Student: An arginine sits in a loop of our target, a DUF952 domain-containing protein from Plantibacter, at a site it shares with several acidic and hydrophobic residues. The starting design is a 90-residue minibinder.

Target: MTKILHVAIVDDWEASRPFGEYEVSTRAVPFVDAGFVHATTADGLPEVLDRVYGSLQLPLLLIVLDAEELQAAGAEVTWEPAPRVLAPLPTAGPAVIAELPLERDATGAWQVPAALAGLTMG

Starting design: MKEKDREKLLKAIKELDKNPPELEKLRKYYGGLTARSQIKEAYAAVSKGIKIDVKETLEEIYKRAKKAAKKLPKEDREEVLKFLDEVFGV

Structure prediction before any mutation:
């Protein structure tokens, strides 16, 4: 089981649920423009949080995805070297392993959730 | 922080949060979720006293949405363009 991670704005993820599909690549970049959903790994997550989301003032959610389940559902995953999902994300089902709220530390920096360590060990 | 700019952003947020059918029609051609979150980011920033060009932000989103609306079937185009004018205060 290969786990990949997507940082989502909470409101975007929740607004996607009635449609069953989440159509955002990354902050300010829709799927229709990029052709893929941006993802990362546990090792890459701190850099993405700092570089892309550090200034963002909205609540964030870490979506933990099963790359094999995405591909079984028809969503190709490529590595460039960071993972990319070549389809909108499903908002439910076996490909969505977890939805983990992201928190800021005392300095205002986004923190990697402690719960992620338990999930990536599988 | 300009109260008028904040009110404009909030009005747009309220209209987009209704999940209007006009936005659904644009879904394949326009990043409606991204537009919505960009407006919410701007609202949060203005509310905290961070300076941003609200007019330019809304104009960019509006122009992109109008370009996407041109890809719609003719019968949907006018309805969607009218909706965009109402949301963005044109």
């Amino acid at each position: 089981m290969t786990k990949i991670l997507h940082v989502a704005i909470v409101d975007d993820w929740e607004a996607s649920r009635p449609f069953g599909e989440y159509e955002v690549s990354t902050r300010a970049v829709p799927f229709v423009d990029a052709g893929f959903v941006h993802a990362t790994t546990a090792d890459g997550l701190p850099e993405v949080l700092d570089r892309v989301y550090g200034s963002l003032q909205l609540p964030l959610l870490l979506i933990v995805l099963d790359a094999e389940e995405l591909q079984a559902a028809g969503a190709e995953v490529t590595w460039e070297p960071a993972p990319r999902v070549l389809a909108p994300l499903p908002t439910a089902g076996p490909a969505v392993i977890a939805e983990l709220p992201l928190e800021r530390d005392a300095t205002g920096a986004w923190q990697v959730p402690a719960a992620l360590a338990g999930l990536t060990m599988g | 922080m300009k109260e008028k700019d904040r009110e404009k952003l909030l009005k747009a947020i309220k209209e987009l949060d209704k999940n209007p059918p006009e936005l659904e029609k644009l879904r394949k051609y326009y990043g409606g979720l991204t537009a919505r979150s960009q407006i919410k980011e701007a609202y949060a920033a203005v509310s905290k006293g961070i300076k941003i060009d609200v007019k330019e932000t809304l104009e960019e989103i509006y122009k992109r949405a109008k370009k996407a609306a041109k890809k719609l079937p003719k019968e949907d185009r006018e309805e969607v363009l009218k909706f965009l004018d109402e949301v963005f205060g044109v």

How is each variant judged?

Tutor: Against the reference, meaning the best design so far. Every structure and binding change here is computed rather than measured, and reflects how a predictive model rates each variant's interface. Both chains have an R27, so watch which is meant.

Student: Do the binder substitutions L33K and E41Y reduce binding to the target?

Tutor: Yes, predicted binding falls sharply. In the reference's third helix, L33 rests against target V24, while E41 forms a salt bridge with target R27 and touches L56 and L58. The variant cannot be placed reliably. Losing a hydrophobic contact or a charge pair could explain that, but the two aren't separated.

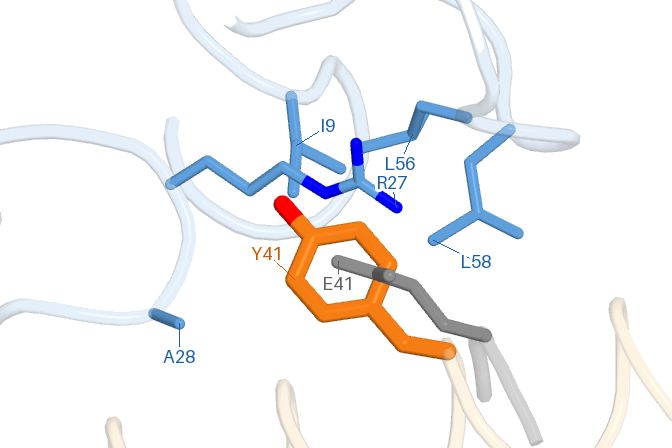
E41Y, overlaid on the reference pose near target R27, L56 and L58, with the old side chain gray, the new one orange and target residues blue. Only one of the repeated predictions is pictured each time, with dashes for its possible hydrogen bonds; the text goes by what most predictions agree on, which may be fewer bonds.

Student: What does R36V do to the strength of the complex?

Tutor: It weakens the modelled complex. Binder R36, in helix 3, only grazes target D11 and A15, yet with valine the docking becomes uncertain. A positive charge near D11 may matter more than such light contact suggests.

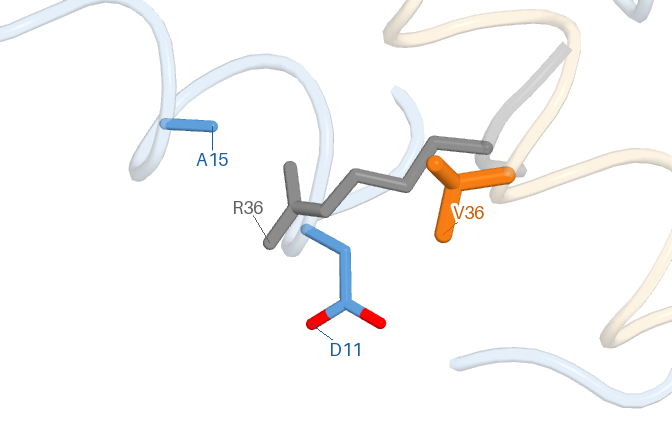
R36V beside target D11 and A15.

Student: What's R27K with L33K likely to do to binding?

Tutor: Likely diminish it greatly, the prediction says. Binder R27, in helix 2, lies against target F19, pairs with E23 and hydrogen-bonds to the backbone of E21, while binder L33 covers target V24. With no dependable placement for the double lysine variant, neither substitution can take the blame alone.

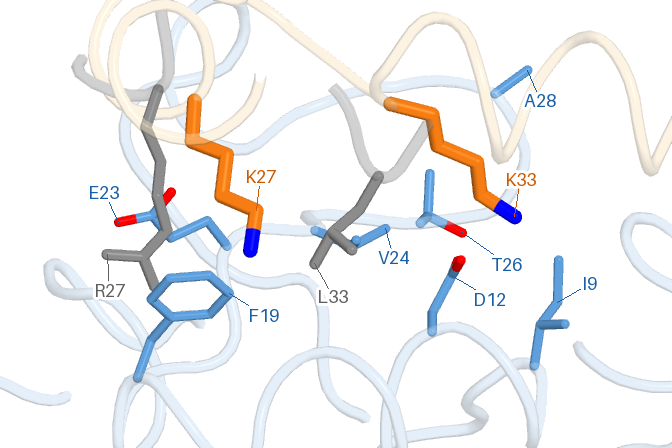
L33K and R27K, overlaid on the reference pose near target F19, E23 and V24.

Student: Does E24K with R27K reduce binding?

Tutor: Yes, it is predicted to. Binder E24 leans on target F19 from helix 2, whereas K24 finds no lasting partner. K27 only brushes target F19, E21 and E23, without the arginine's salt bridge or hydrogen bond. Together they seem to loosen this helix's hold.

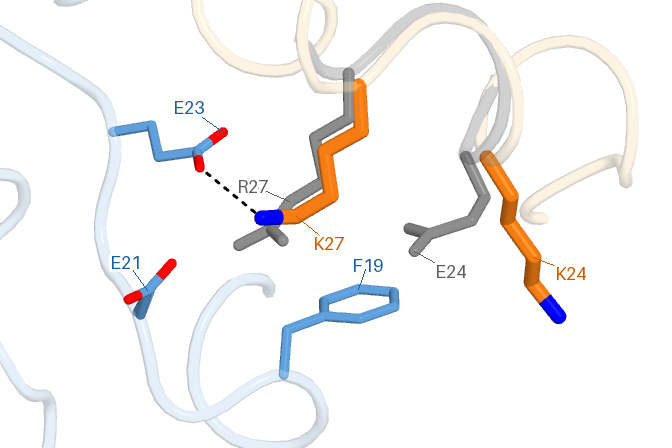
R27K and E24K with target F19, E21 and E23.

Student: What does R64K do to the strength of the complex?

Tutor: It strengthens the predicted complex greatly, and this variant becomes the reference. Binder R64, in helix 4, has a salt bridge with target D33, while K64 makes no persistent contact. Elsewhere, binder Y30 now meets target P30, and binder A44 and I50 meet target Q57. The local change doesn't explain the gain, though releasing that bridge may let the binder settle better.

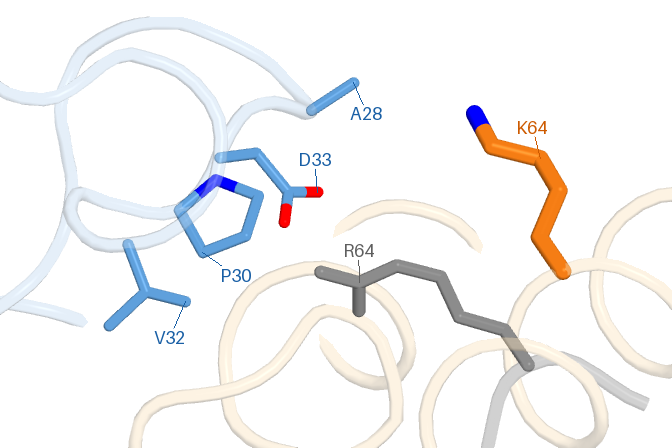
R64K with target P30, V32 and D33.

Student: What are E24D and E41D likely to do to binding?

Tutor: Likely enhance it, by the model's account, so both join R64K in the reference. D24 retains only a faint touch on target F19. D41 keeps the bridge to target R27 and the contacts with L56 and L58, and adds a hydrogen bond to the backbone of Q57. Binder D17 also ceases to sit near the like-charged target D11, although binder K48 loses its packing against Q57. The shorter acid may fit position 41 better, but neither substitution is tested alone.

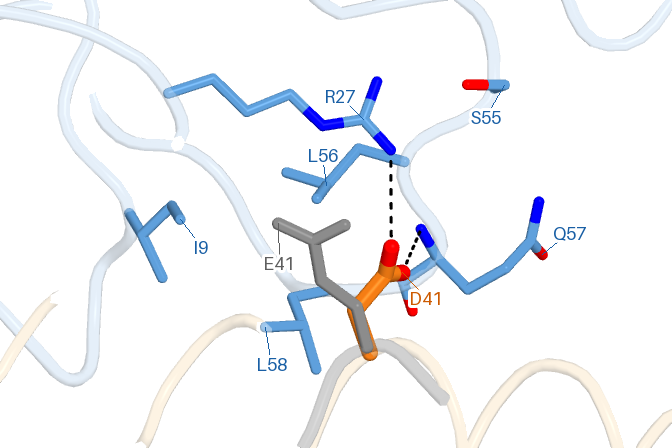
E41D among target R27, L56, Q57 and L58.

Student: Do T34D and A45Y reduce binding?

Tutor: Yes, computed binding drops steeply. Both lie in helix 3. T34 nestles among target V24, A28, V29 and P30, whereas D34 hardly reaches A28. Y45 improves on alanine's faint contact with target Q57 and hydrogen-bonds to the backbone of S55, but the binder shifts, and its K40 and I50 lose their packing against target D11 and Q57. Plausibly, a charge is unwelcome in the nonpolar patch, though tyrosine's bulk may contribute.

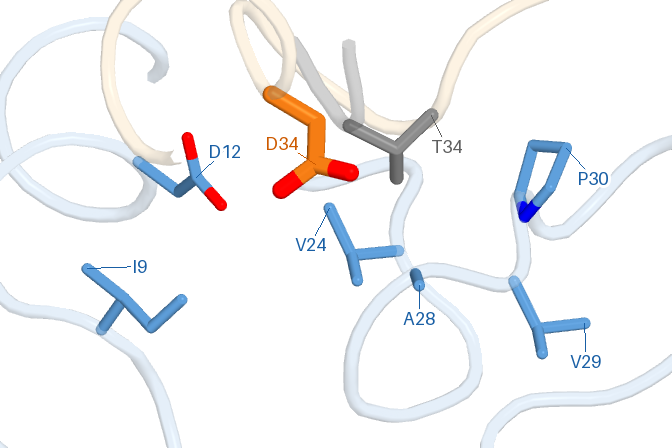
T34D with target V24, A28, V29 and P30.

Student: What do R36E and K48R do to the strength of the complex?

Tutor: They weaken it severely in the prediction. In the current reference, binder R36 forms a salt bridge with target D11, and K48, further along helix 3, hydrogen-bonds to target Q57. No trustworthy arrangement emerges for the variant. Glutamate facing D11 would be repulsive, but K48R's share is unknown.

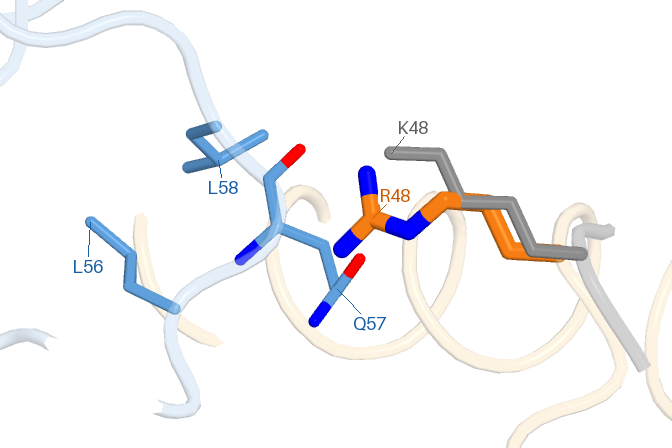
K48R, overlaid on the reference pose near target L56, Q57 and L58.

Student: What's D24L likely to do to binding?

Tutor: Likely nothing, as predicted binding is about level, and D24 stays. Leucine, like aspartate, merely skims target F19. The position seems too peripheral for a hydrophobic side chain to profit from that ring.

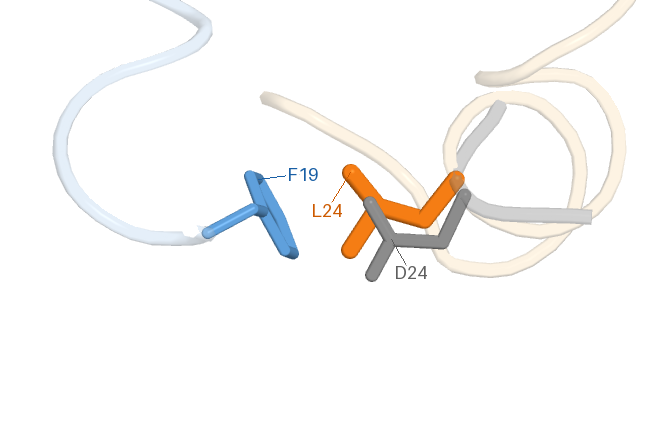
D24L beside target F19.

Student: Does R27K by itself reduce binding?

Tutor: Yes, the predicted loss is large. The binder's arginine lies against target F19 and bridges to E23, while lysine holds neither. Binder A44 also leaves target Q57, and new contacts from binder S37 and K71 don't compensate. Charge alone appears insufficient: arginine's flat guanidinium group can serve an aromatic ring and a carboxylate together.

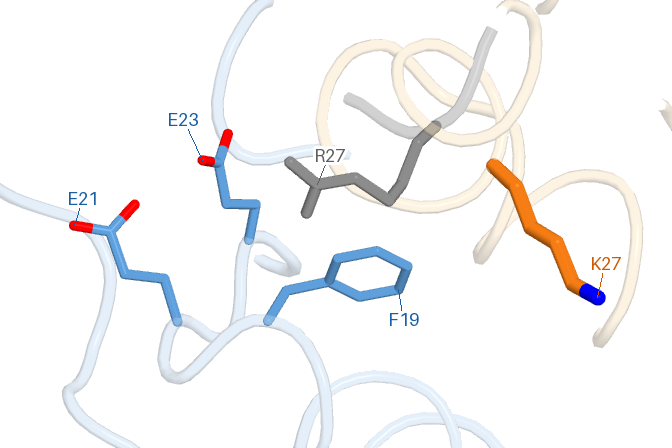
Binder R27K with target F19, E21 and E23.

Student: What do Y29Q and L33V do to the strength of the complex?

Tutor: They are expected to weaken it greatly. Binder Y29, in the loop before helix 3, contacts target V32, and binder L33 contacts target D12 and V24. The variant's position is unresolved. Both substitutions remove nonpolar surface, which is a possible cause.

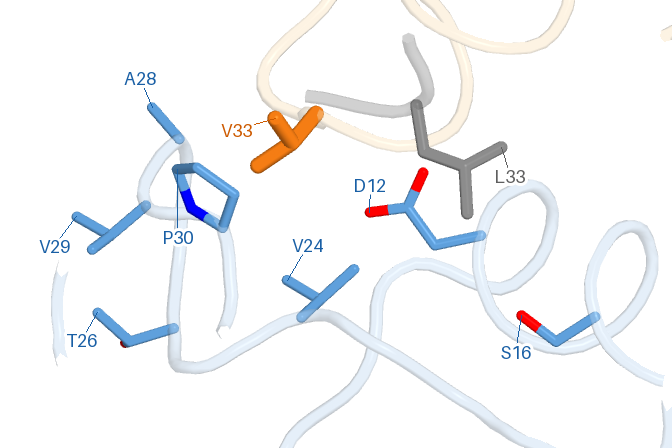
L33V with target D12, V24 and A28.

Student: What are S37L and D41L likely to do to binding?

Tutor: Likely diminish it a great deal, as modelled. Binder S37, in helix 3, sits just within reach of target I9, D12 and L58, and binder D41 pairs with target R27. The two leucines yield no convincing complex. Leucine cannot supply D41's salt bridge or side-chain hydrogen bond, and at position 37 it may crowd the interface.

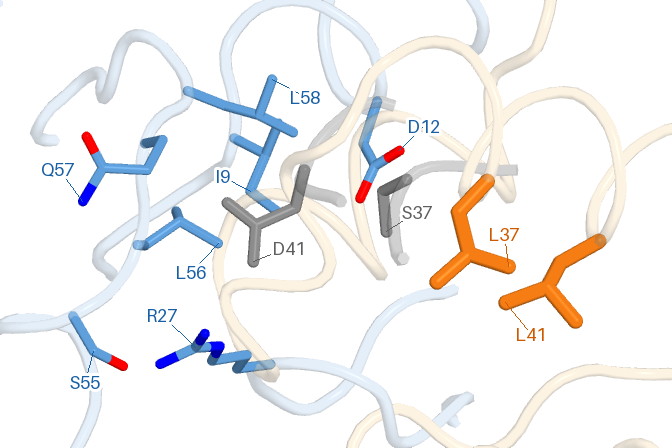
D41L and S37L, overlaid on the reference pose near target I9, D12, R27 and L58.

Student: Does A44N reduce binding?

Tutor: No, predicted binding holds about steady, and the reference keeps A44. Asparagine preserves this helix 3 contact with target Q57 and adds a hydrogen bond to its backbone, while binder K40 loses its packing against target D11. The new bond may only repay that loss and the cost of shedding water.

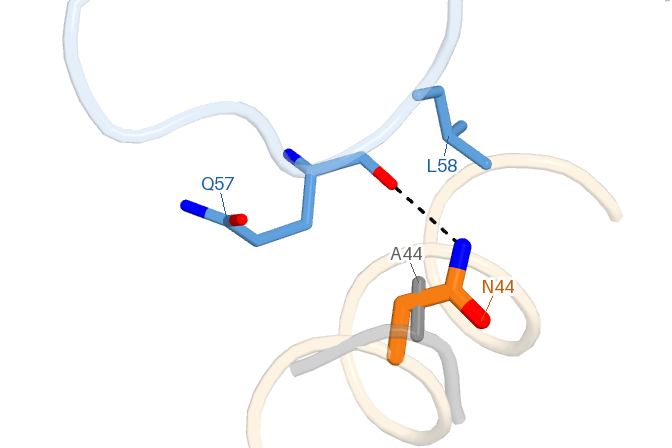
A44N beside target Q57 and L58.

Student: What does K40Q do to the strength of the complex?

Tutor: It makes the computed complex much weaker. From helix 3, K40 lies along target D11 and L58 and forms a salt bridge with D11. Glutamine keeps only L58. Binder R36 loses its own bridge to D11 and binder L33 parts from target D12, though binder S37 gains target I9. This suggests that the lysine's charge steadies its neighbours' contacts too.

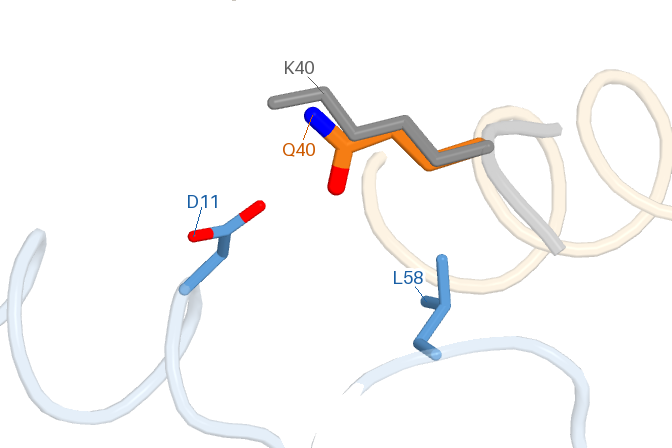
K40Q with target D11 and L58.

Student: What are K28F and D41Y likely to do to binding?

Tutor: Likely diminish it sharply, according to the prediction. The binder's loop residue K28 rests on target E23, and D41 engages target R27 and the loop from L56 to L58. The variant has no reliable docking from which to read new contacts. Each aromatic ring replaces a charge that complements the target, so either could be responsible.

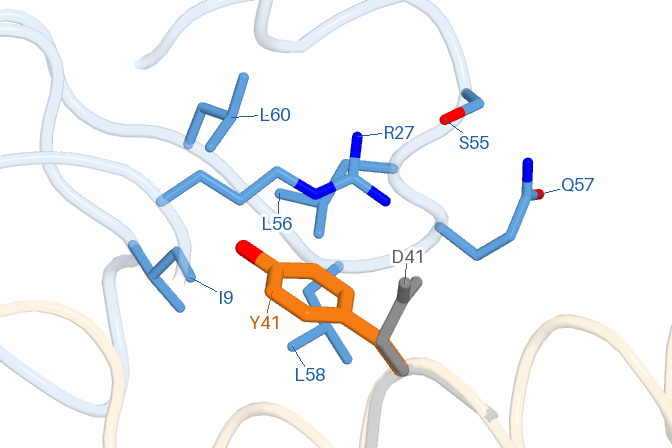
D41Y, overlaid on the reference pose near target R27, L56, Q57 and L58.

Student: Do Y29V and I50Y reduce binding?

Tutor: Yes, modelled binding is far weaker. These binder loop positions sit against target V32 and Q57 respectively, and both replacements scarcely reach them. Binder K71 loses its bridge to target D33, and binder D17 again approaches the like-charged target D11, although binder D24 and R27 gain contacts with target F19 and E21. Valine may be too short, or tyrosine an awkward fit, or both.

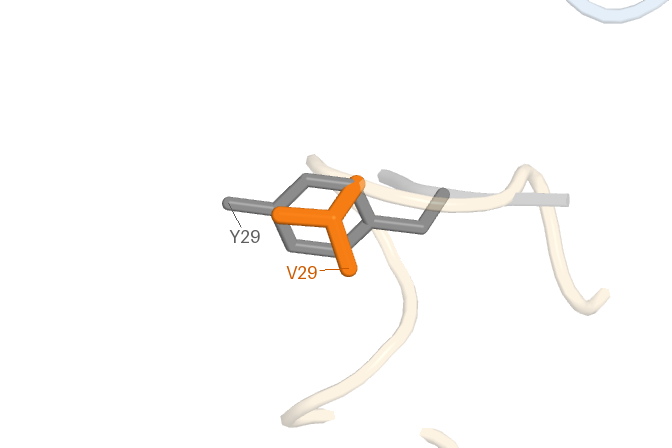
Y29V, with the reference binder overlaid on the variant's pose and no target residue near enough to draw.

Student: Which design comes out best overall?

Tutor: The one carrying E24D, E41D and R64K. It is predicted to bind far better than the start, with a confidently modelled interface.

Its sequence: MKEKDREKLLKAIKELDKNPPELDKLRKYYGGLTARSQIKDAYAAVSKGIKIDVKETLEEIYKKAKKAAKKLPKEDREEVLKFLDEVFGV

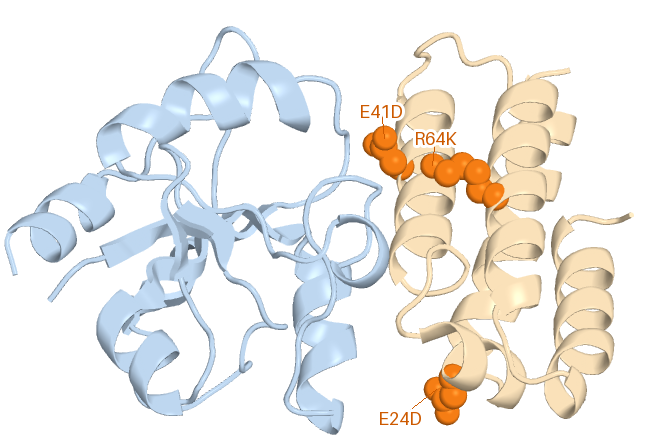
The whole final complex, with the target pale blue, the binder pale orange and side chains that differ from the start as orange spheres.

Student: So what does this target want from a binder?

Tutor: The predictions favor a helix 3 that matches the target's charges: R36 and K40 facing target D11, and an acid at 41 facing target R27, with aspartate in the best design. They also favor L33 and T34 against the target's nonpolar patch of V24, A28, V29 and P30, and arginine specifically at binder position 27 for target F19 and E23. Around that core, binder Y29 and Y30 cover target V32 and P30, while binder A44, K48 and I50 surround target Q57. At position 64, lysine is favored even without a steady contact.

Student: And what should a design avoid?

Tutor: Single substitutions argue against removing the positive charge at binder positions 36 or 40, or using lysine at 27. Paired substitutions argue, less directly, against charges at 33 or 34, bulky uncharged residues at 41, and smaller residues at 29. Neither added hydrophobicity at 24 nor an extra hydrogen bond at 44 brings a notable gain in predicted binding.